User: What is the target, and where does the binder sit on it?

Model: The target is FliS, a flagellar secretion chaperone from Atribacterota. The site is a hydrophobic helical patch bordered by charged residues, with a loop alongside. All structures and binding effects here come from computation, not experiment.

User: Here is the target: MNAYMNVVRSYKQNDIDTSSPLRLVVLLYDGAIRFFQLSEKAYSEGDTGKARMYILRAEKIILELLSSLNFEEGGEIAENLANLYRFIIGHCAEINETKYREIIGANCKILTGLREAWSQLEREPNPE

And the starting nanobody: QVQLVESGGGSVQAGGSLRLSCAASGYTDSLKLLGWFRQAPGKEREGVAALMTLIDITYYADSVKGRFTVSLDNAKNTVYLQMNSLKPEDTALYYCAASSRLSVGVLDPDSYAYWGQGTQVTVSA

Co-folded model of the target and the binder:
């Protein structure tokens, strides 16, 4: 079972309304993961300018996800998701030449786990 | 506030190509959806192509897939619609549109807040 499924399912089950549909949330996670991967690739090729540009693009997506949370209805549950997003952003600020791949790897692992949890909720059977 | 100005319309024979441009100005850094729409005489306005800027994903109406390509030049704040293998049924007034809000209804006109004046494309048989 995905470690993030309980957080995501609890958010949904407590009637917490996000400002974005589940499909859009999953697309944003995929985009952020892709930009972190492109950053790592650019870094390995010695293009540190492009590597930084992709980090900034990924950060912009995480900020969009953070801004879409419903803190009024979600309370502590929305804050738990916000803390995960803030953790990812903080990791980007700590990035340096010695920790580059470690930081990107950790961010991608978190995002992949959350993405899988959100995607699984989207695919739940249609109650017809 | 955002201003959109289309150009590149005109008349062309079937099988030909045209490239539409849409110059965006104002607070363009906030734009999250960019789209092309068209309205043929006697028909409703329909979505043709769209781009989600945050994630670089493009969408196309089935009727134009494989023939039309939407792209963005961030340095010039200009959105393009490359139209190839044009057919008479592509004849329409083409509009550029933009939104500062994300939506999955990327080909739905109701998802867009900013609109250009339109540019005419006429494809003769």
């Amino acid at each position: 079972m995905n470690a993030y499924m309980n957080v995501v399912r609890s958010y949904k089950q407590n009637d917490i309304d996000t400002s974005s549909p589940l499909r859009l949330v999953v697309l944003l996670y995929d985009g952020a993961i892709r930009f972190f991967q492109l950053s790592e690739k650019a870094y390995s090729e010695g293009d540190t300018g492009k590597a930084r540009m992709y980090i900034l693009r990924a950060e912009k997506i995480i900020l969009e996800l953070l801004s879409s949370l419903n803190f009024e209805e979600g309370g502590e549950i929305a804050e738990n998701l916000a803390n995960l997003y803030r953790f990812i952003i903080g990791h980007c600020a700590e990035i340096n030449e010695t920790k580059y791949r470690e930081i990107i790897g950790a961010n991608c692992k978190i995002l992949t786990g959350l993405r899988e949890a959100w995607s699984q909720l989207e695919r739940e059977p249609n109650p017809e | 506030q955002v201003q959109l100005v289309e150009s590149g319309g005109g008349s062309v024979q079937a099988g030909g190509s045209l490239r539409l441009s849409c110059a965006a100005s104002g607070y363009t850094d906030s734009l999250k959806l960019l789209g092309w729409f068209r309205q043929a005489p006697g028909k409703e306005r329909e979505g043709v192509a769209a781009l989600m800027t945050l994630i670089d994903i493009t969408y196309y109406a089935d009727s134009v897939k494989g023939r039309f390509t939407v792209s963005l030049d961030n340095a010039k704040n200009t959105v393009y619609l490359q139209m190839n293998s044009l057919k008479p049924e592509d004849t329409a007034l083409y509009y550029c549109a933009a939104s500062s809000r994300l939506s999955v209804g990327v080909l739905d006109p109701d998802s867009y807040a900013y609109w250009g004046q339109g540019t005419q494309v006429t494809v003769s048989a």

How do they meet?

Model: I number each chain sequentially, without an antibody scheme. The binder's CDR2 and CDR3 cover the target's Leu24, Leu27, Leu28 and Ile61, while the binder's Lys32 and Asp56 pair with the target's Glu64 and Arg57. Below, changed residues are always the binder's, and the residues they touch are the target's. The baseline is the best design so far.

User: What about Asp56 to Glu with Val104 to Arg? Asp56 forms a salt bridge with Arg57, and Val104 rests on Pro21, Arg23 and Leu24.

Model: The pair is predicted to impair binding severely, and no reliable pose emerges. Arginine may be repelled by the target's Arg23, or the longer acid may fit poorly.

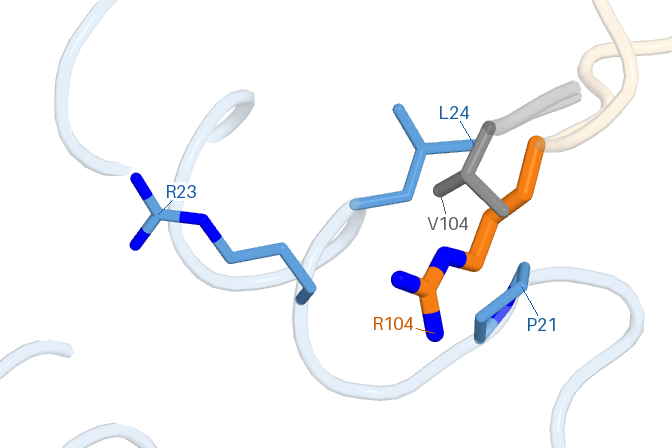
Val104 to Arg near the target's Pro21, Arg23 and Leu24, with the old side chain gray, the new one orange and target residues blue. Throughout, dashed lines are the polar contacts of just the one model drawn; the text follows the consensus of the predictions, so the two can differ.

User: Next is Asp29 to Asn, Leu54 to His and Asp56 to Ser. Asp29 grazes Lys60, Leu54 lies against Lys60 and Glu64, and Asp56 pairs with Arg57.

Model: This variant is far inferior by the score, with no dependable placement. Removing acids beside a basic part of the target is a plausible cause, though histidine could contribute.

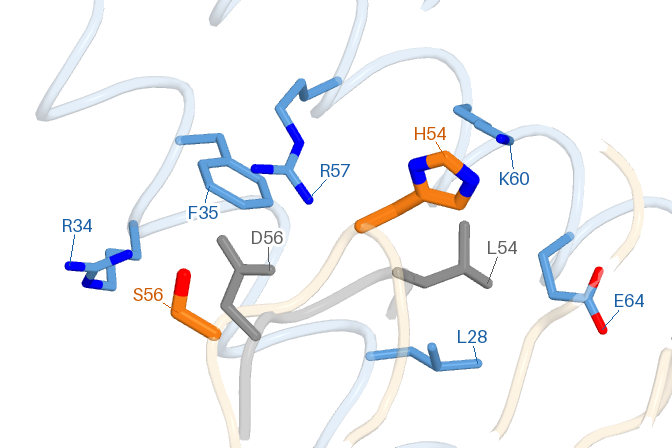
Leu54 to His and Asp56 to Ser, overlaid on the earlier pose near the target's Arg57, Lys60 and Glu64.

User: How do Gly105 to Arg, Val106 to Ala and Ser111 to Asn fare? None of these CDR3 residues has a steady target contact.

Model: Together they are predicted to improve binding, and they enter the baseline. Arg105 forms a salt bridge with Asp17 in the target's loop, Asn111 brushes the same residue, and Ala106 makes no lasting contact. The binder's Ile57 also settles on Leu27. The new charge pair may explain the gain, but no change is isolated.

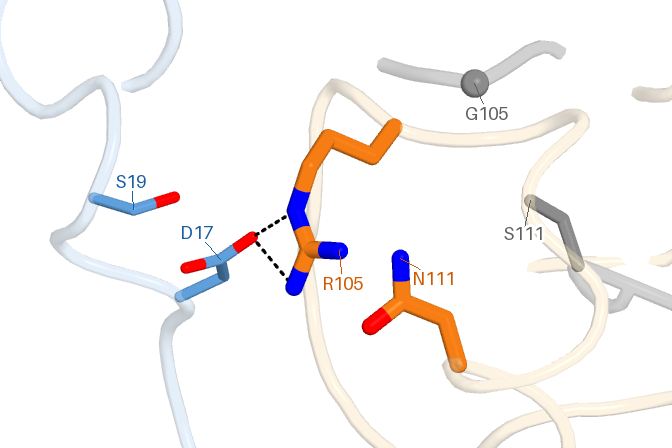
Gly105 to Arg and Ser111 to Asn, with the target's Asp17 and Ser19.

User: And Thr53 to Glu? The threonine's backbone hydrogen-bonds to Arg57.

Model: This change is predicted to strengthen binding and is carried forward. Glu53 keeps the backbone bond and adds a salt bridge to Arg57, which likely outweighs the binder's Lys32 losing its packing against Glu64.

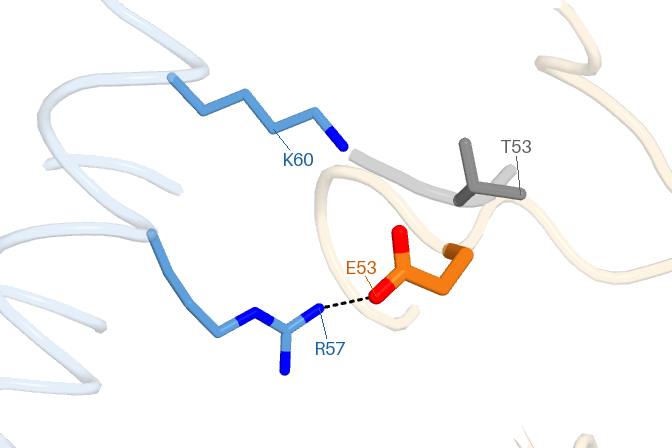
Thr53 to Glu beside the target's Arg57 and Lys60.

User: Consider Met52 to Ile, Ile55 to Gln and Val104 to Tyr. Met52 skims Leu24, and Val104 contacts Arg23 and Leu24. Ile55 nestles among Leu27, Leu28, Gly31 and Ile61, its backbone bonded to Arg34.

Model: The combination is predicted to be very damaging, and the pose becomes uncertain. Polar glutamine on the hydrophobic patch is one suspect, although either other change could matter.

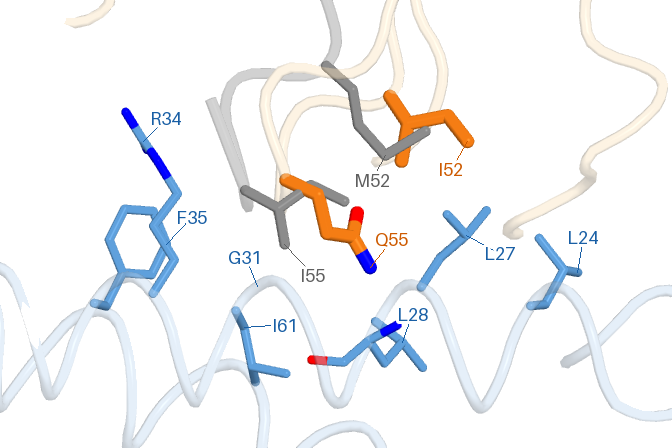
Ile55 to Gln and Met52 to Ile, with target residues including Leu24, Leu27, Leu28 and Ile61.

User: What happens with Lys32 to Ala and Leu102 to Phe? Lys32 has the salt bridge to Glu64, and Leu102 sits against Leu24 and Glu64.

Model: They are predicted to weaken binding greatly, leaving no trustworthy pose. Alanine cannot pair with the target's acid, and phenylalanine may crowd the surface nearby.

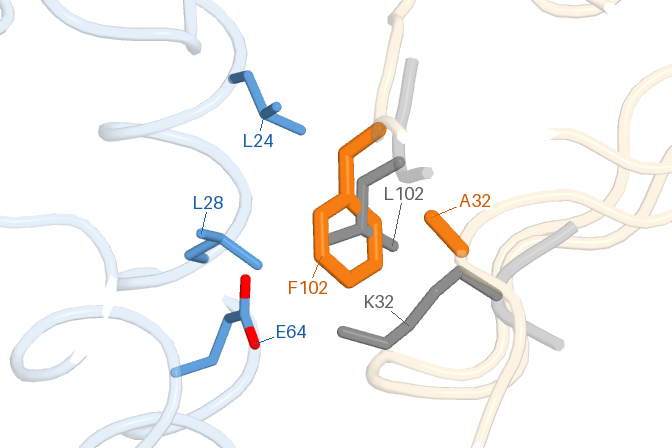
Leu102 to Phe and Lys32 to Ala, with the target's Leu24, Leu28 and Glu64.

User: Suppose we take Glu53 to Asp and Leu54 to Tyr. Glu53 holds Arg57 by backbone and side chain, while Leu54 touches Lys60, Ile61 and Glu64.

Model: By the score, this is far inferior to the baseline. Asp53 retains the backbone bond but loses the salt bridge, perhaps because it is too short. Tyr54 hydrogen-bonds to Glu64 and still lies on it and Lys60, but leaves Ile61. The binder's Lys32 packs against Glu64 again, yet the added contacts apparently do not compensate.

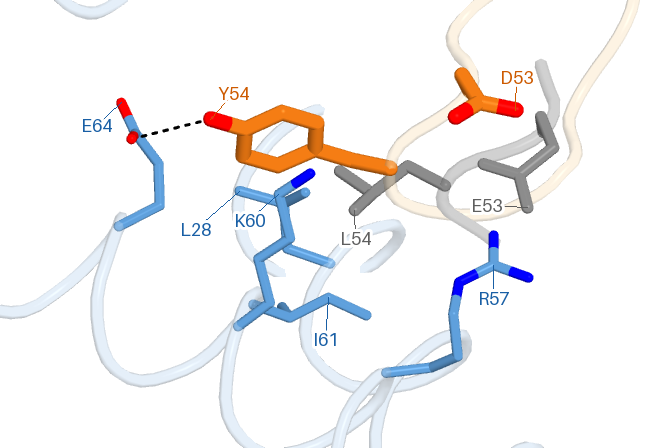
Leu54 to Tyr and Glu53 to Asp, with the target's Arg57, Lys60, Ile61 and Glu64.

User: How about Glu53 to Tyr, Ile55 to Tyr and Asp56 to Ile? Both acids pair with Arg57, and Ile55 covers the hydrophobic patch.

Model: These are predicted to impair binding heavily, and the binder finds no convincing position. The target's Arg57 loses its acidic partners, and tyrosine may be too large for Ile55's place.

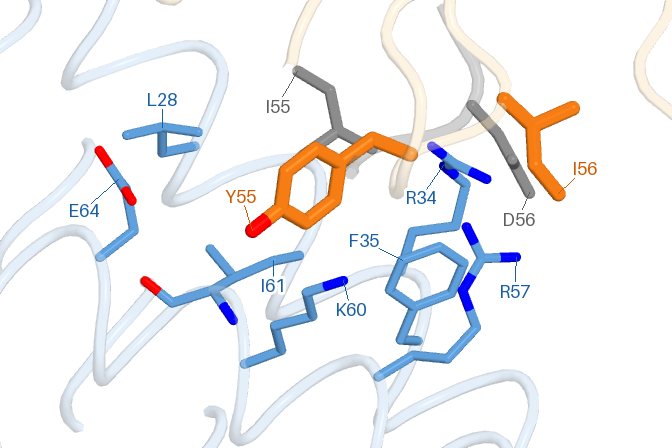
Ile55 to Tyr and Asp56 to Ile, overlaid on the earlier pose near the target's Leu28, Arg57 and Ile61.

User: What of Ile55 to Pro with Tyr59 to Phe? Ile55 has its hydrophobic contacts and backbone bond to Arg34, whereas Tyr59 only grazes Leu27.

Model: A large weakening of binding is predicted, without a reliable pose. Proline offers less reach and could distort CDR2, though the lost tyrosine hydroxyl cannot be ruled out.

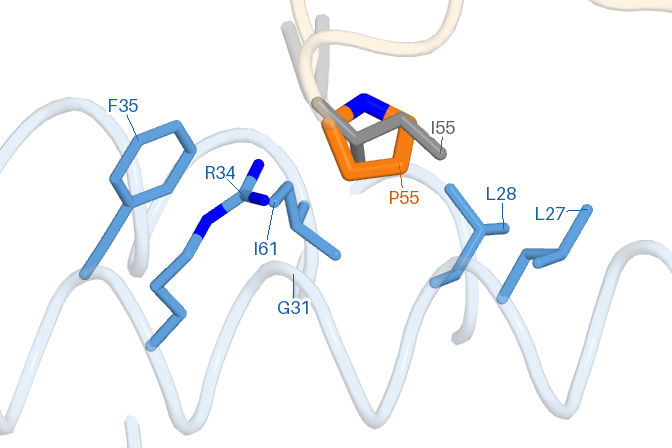
Ile55 to Pro, with target residues including Leu27, Leu28, Arg34 and Ile61.

User: Take Asp56 to Tyr alone, at the salt bridge to Arg57.

Model: It is predicted to be highly damaging. Tyr56 leans on Phe35 and Arg57, but the salt bridge is gone. The binder's Glu53 also loses its hold on Arg57, and Ile55 its backbone bond to Arg34. This suggests that the small acid helps seat the whole loop.

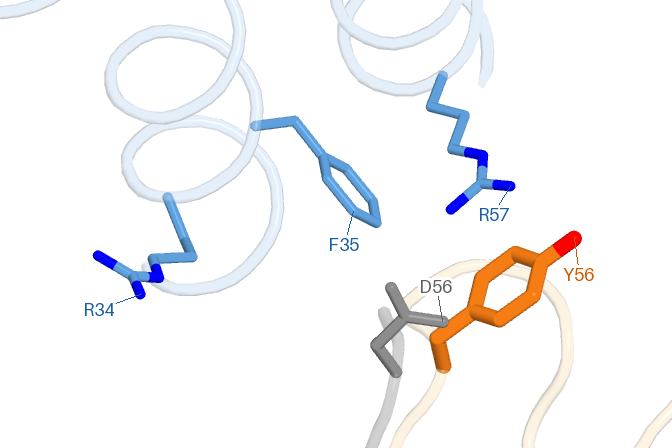
Asp56 to Tyr, with the target's Arg34, Phe35 and Arg57.

User: And Lys32 to Thr with Tyr59 to Phe? Lys32 pairs with Glu64, and Tyr59 lightly touches Leu27.

Model: This variant is much inferior by the score and has no settled pose. Like alanine, threonine removes the charge facing the target's Glu64. However, Phe59 has also appeared in another poor variant, so the cause stays open.

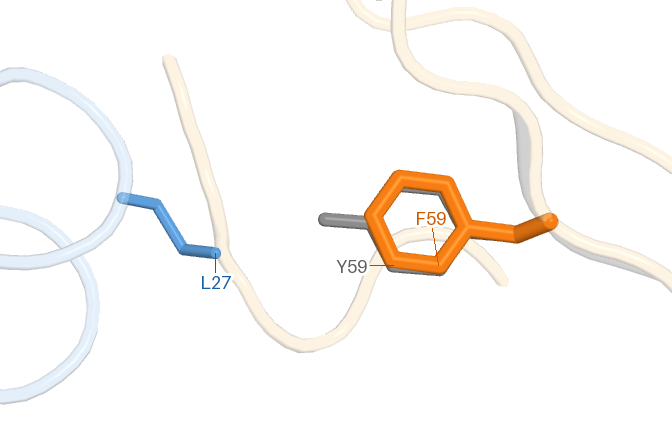
Tyr59 to Phe, overlaid on the earlier pose beside the target's Leu27.

User: What do Leu54 to Tyr, Ile55 to Ser and Asp56 to Trp do? Leu54 lies on Lys60, Ile61 and Glu64, Ile55 on the patch, and Asp56 pairs with Arg57.

Model: They are predicted to weaken binding sharply, and no credible arrangement appears. Serine probably leaves the patch poorly covered, while the flanking rings add bulk and remove a charge.

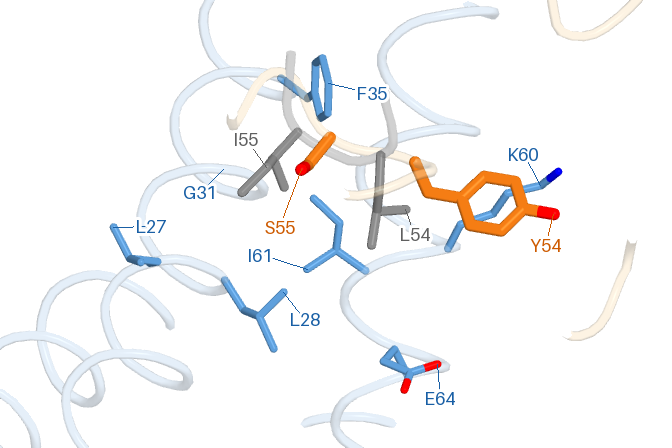
Leu54 to Tyr and Ile55 to Ser, with target residues including Leu27, Leu28, Lys60 and Ile61.

User: How does Leu54 to Arg do by itself? The leucine contacts Lys60, Ile61 and Glu64.

Model: It is predicted to impair binding greatly, and the pose is no longer dependable. Although the target's Glu64 is close, so are its Arg57 and Lys60. The position probably suits a compact nonpolar group that can lie against Ile61 and the stems of the charged side chains.

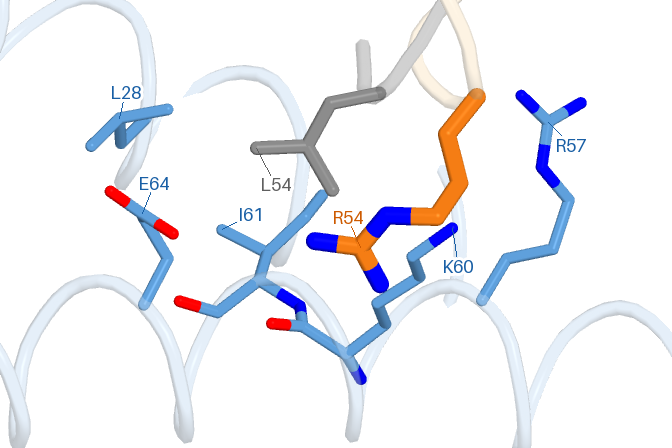
Leu54 to Arg, overlaid on the earlier pose near the target's Arg57, Lys60, Ile61 and Glu64.

User: Then Leu54 to Glu, Asp56 to Thr and Leu102 to Ile? Leu54 touches Lys60, Ile61 and Glu64, Asp56 pairs with Arg57, and Leu102 meets Leu24 and Glu64.

Model: The set is predicted to be severely damaging, with no clear pose. That fits a nonpolar preference at position 54 and an acidic one at 56, but the effects cannot be separated.

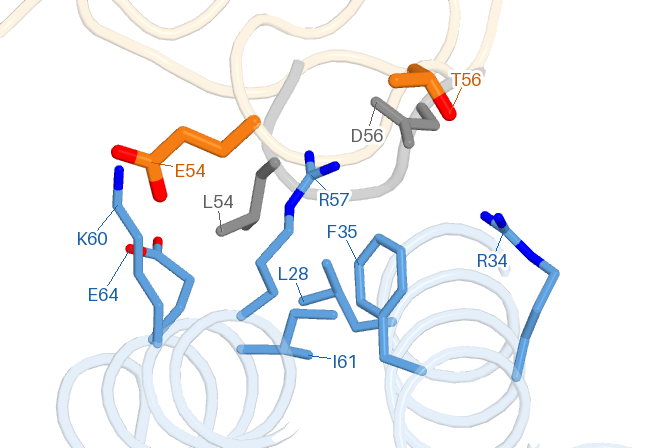
Leu54 to Glu and Asp56 to Thr, overlaid on the earlier pose near the target's Arg57, Lys60 and Glu64.

User: What about Ile57 to Arg with Val104 to Glu? The binder's Ile57 rests on Leu27, and Val104 on Arg23 and Leu24.

Model: The pair is predicted to be advantageous and becomes the baseline. Glu104 forms a salt bridge with Arg23 and lies against Leu24 and Leu27. The binder's new Arg57 stays on Leu27, though near the like charge of the target's Arg23. Elsewhere, the binder's Arg101 pairs with Asp17 and Lys32 regains packing on Glu64, while Ile55 loses its bond to Arg34 and Leu102 leaves Leu24. Matching the charge of Arg23 is a likely benefit, but neither change is tested alone.

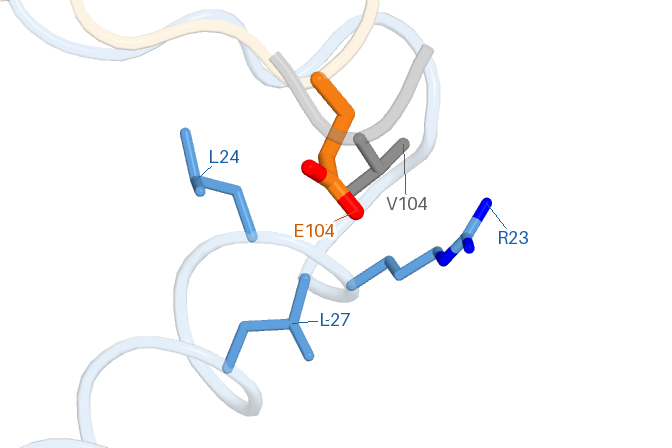
Val104 to Glu, with the target's Arg23, Leu24 and Leu27.

User: Which design is best overall?

Model: The current baseline, which is far superior to the start by the score and has a confidently predicted interface. It carries Thr53 to Glu, Ile57 to Arg, Val104 to Glu, Gly105 to Arg, Val106 to Ala and Ser111 to Asn.

Its sequence is: QVQLVESGGGSVQAGGSLRLSCAASGYTDSLKLLGWFRQAPGKEREGVAALMELIDRTYYADSVKGRFTVSLDNAKNTVYLQMNSLKPEDTALYYCAASSRLSERALDPDNYAYWGQGTQVTVSA

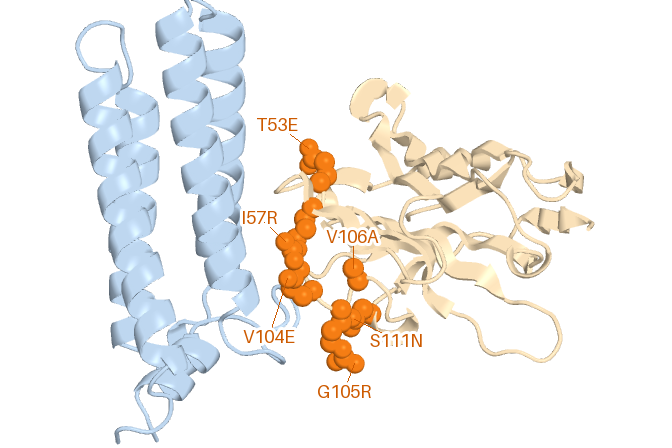
The whole final complex, with the target pale blue, the binder pale orange and side chains that differ from the start as orange spheres.

User: What does this target want from a binder?

Model: The predictions favor a nonpolar center surrounded by matched charges. The binder's Leu54 and Ile55 provide that center, covering the target's Leu27, Leu28 and Ile61, with Met52 on Leu24. The binder's Glu53 and Asp56 both engage the target's Arg57, and reach Lys60 and Arg34 respectively.

They also favor lysine at binder position 32 facing Glu64, and an acid at 104 facing Arg23, although neither is isolated. In the best design, the binder's Arg101, Leu102 and Ser103 hold the target's loop around Asp17, while Arg105's earlier salt bridge is no longer evident.

The clearest things to avoid are arginine at binder position 54 and tyrosine at 56. Combined changes also argue against polar residues, rings or proline at 55, and against removing the charges at 32, 53 or 56.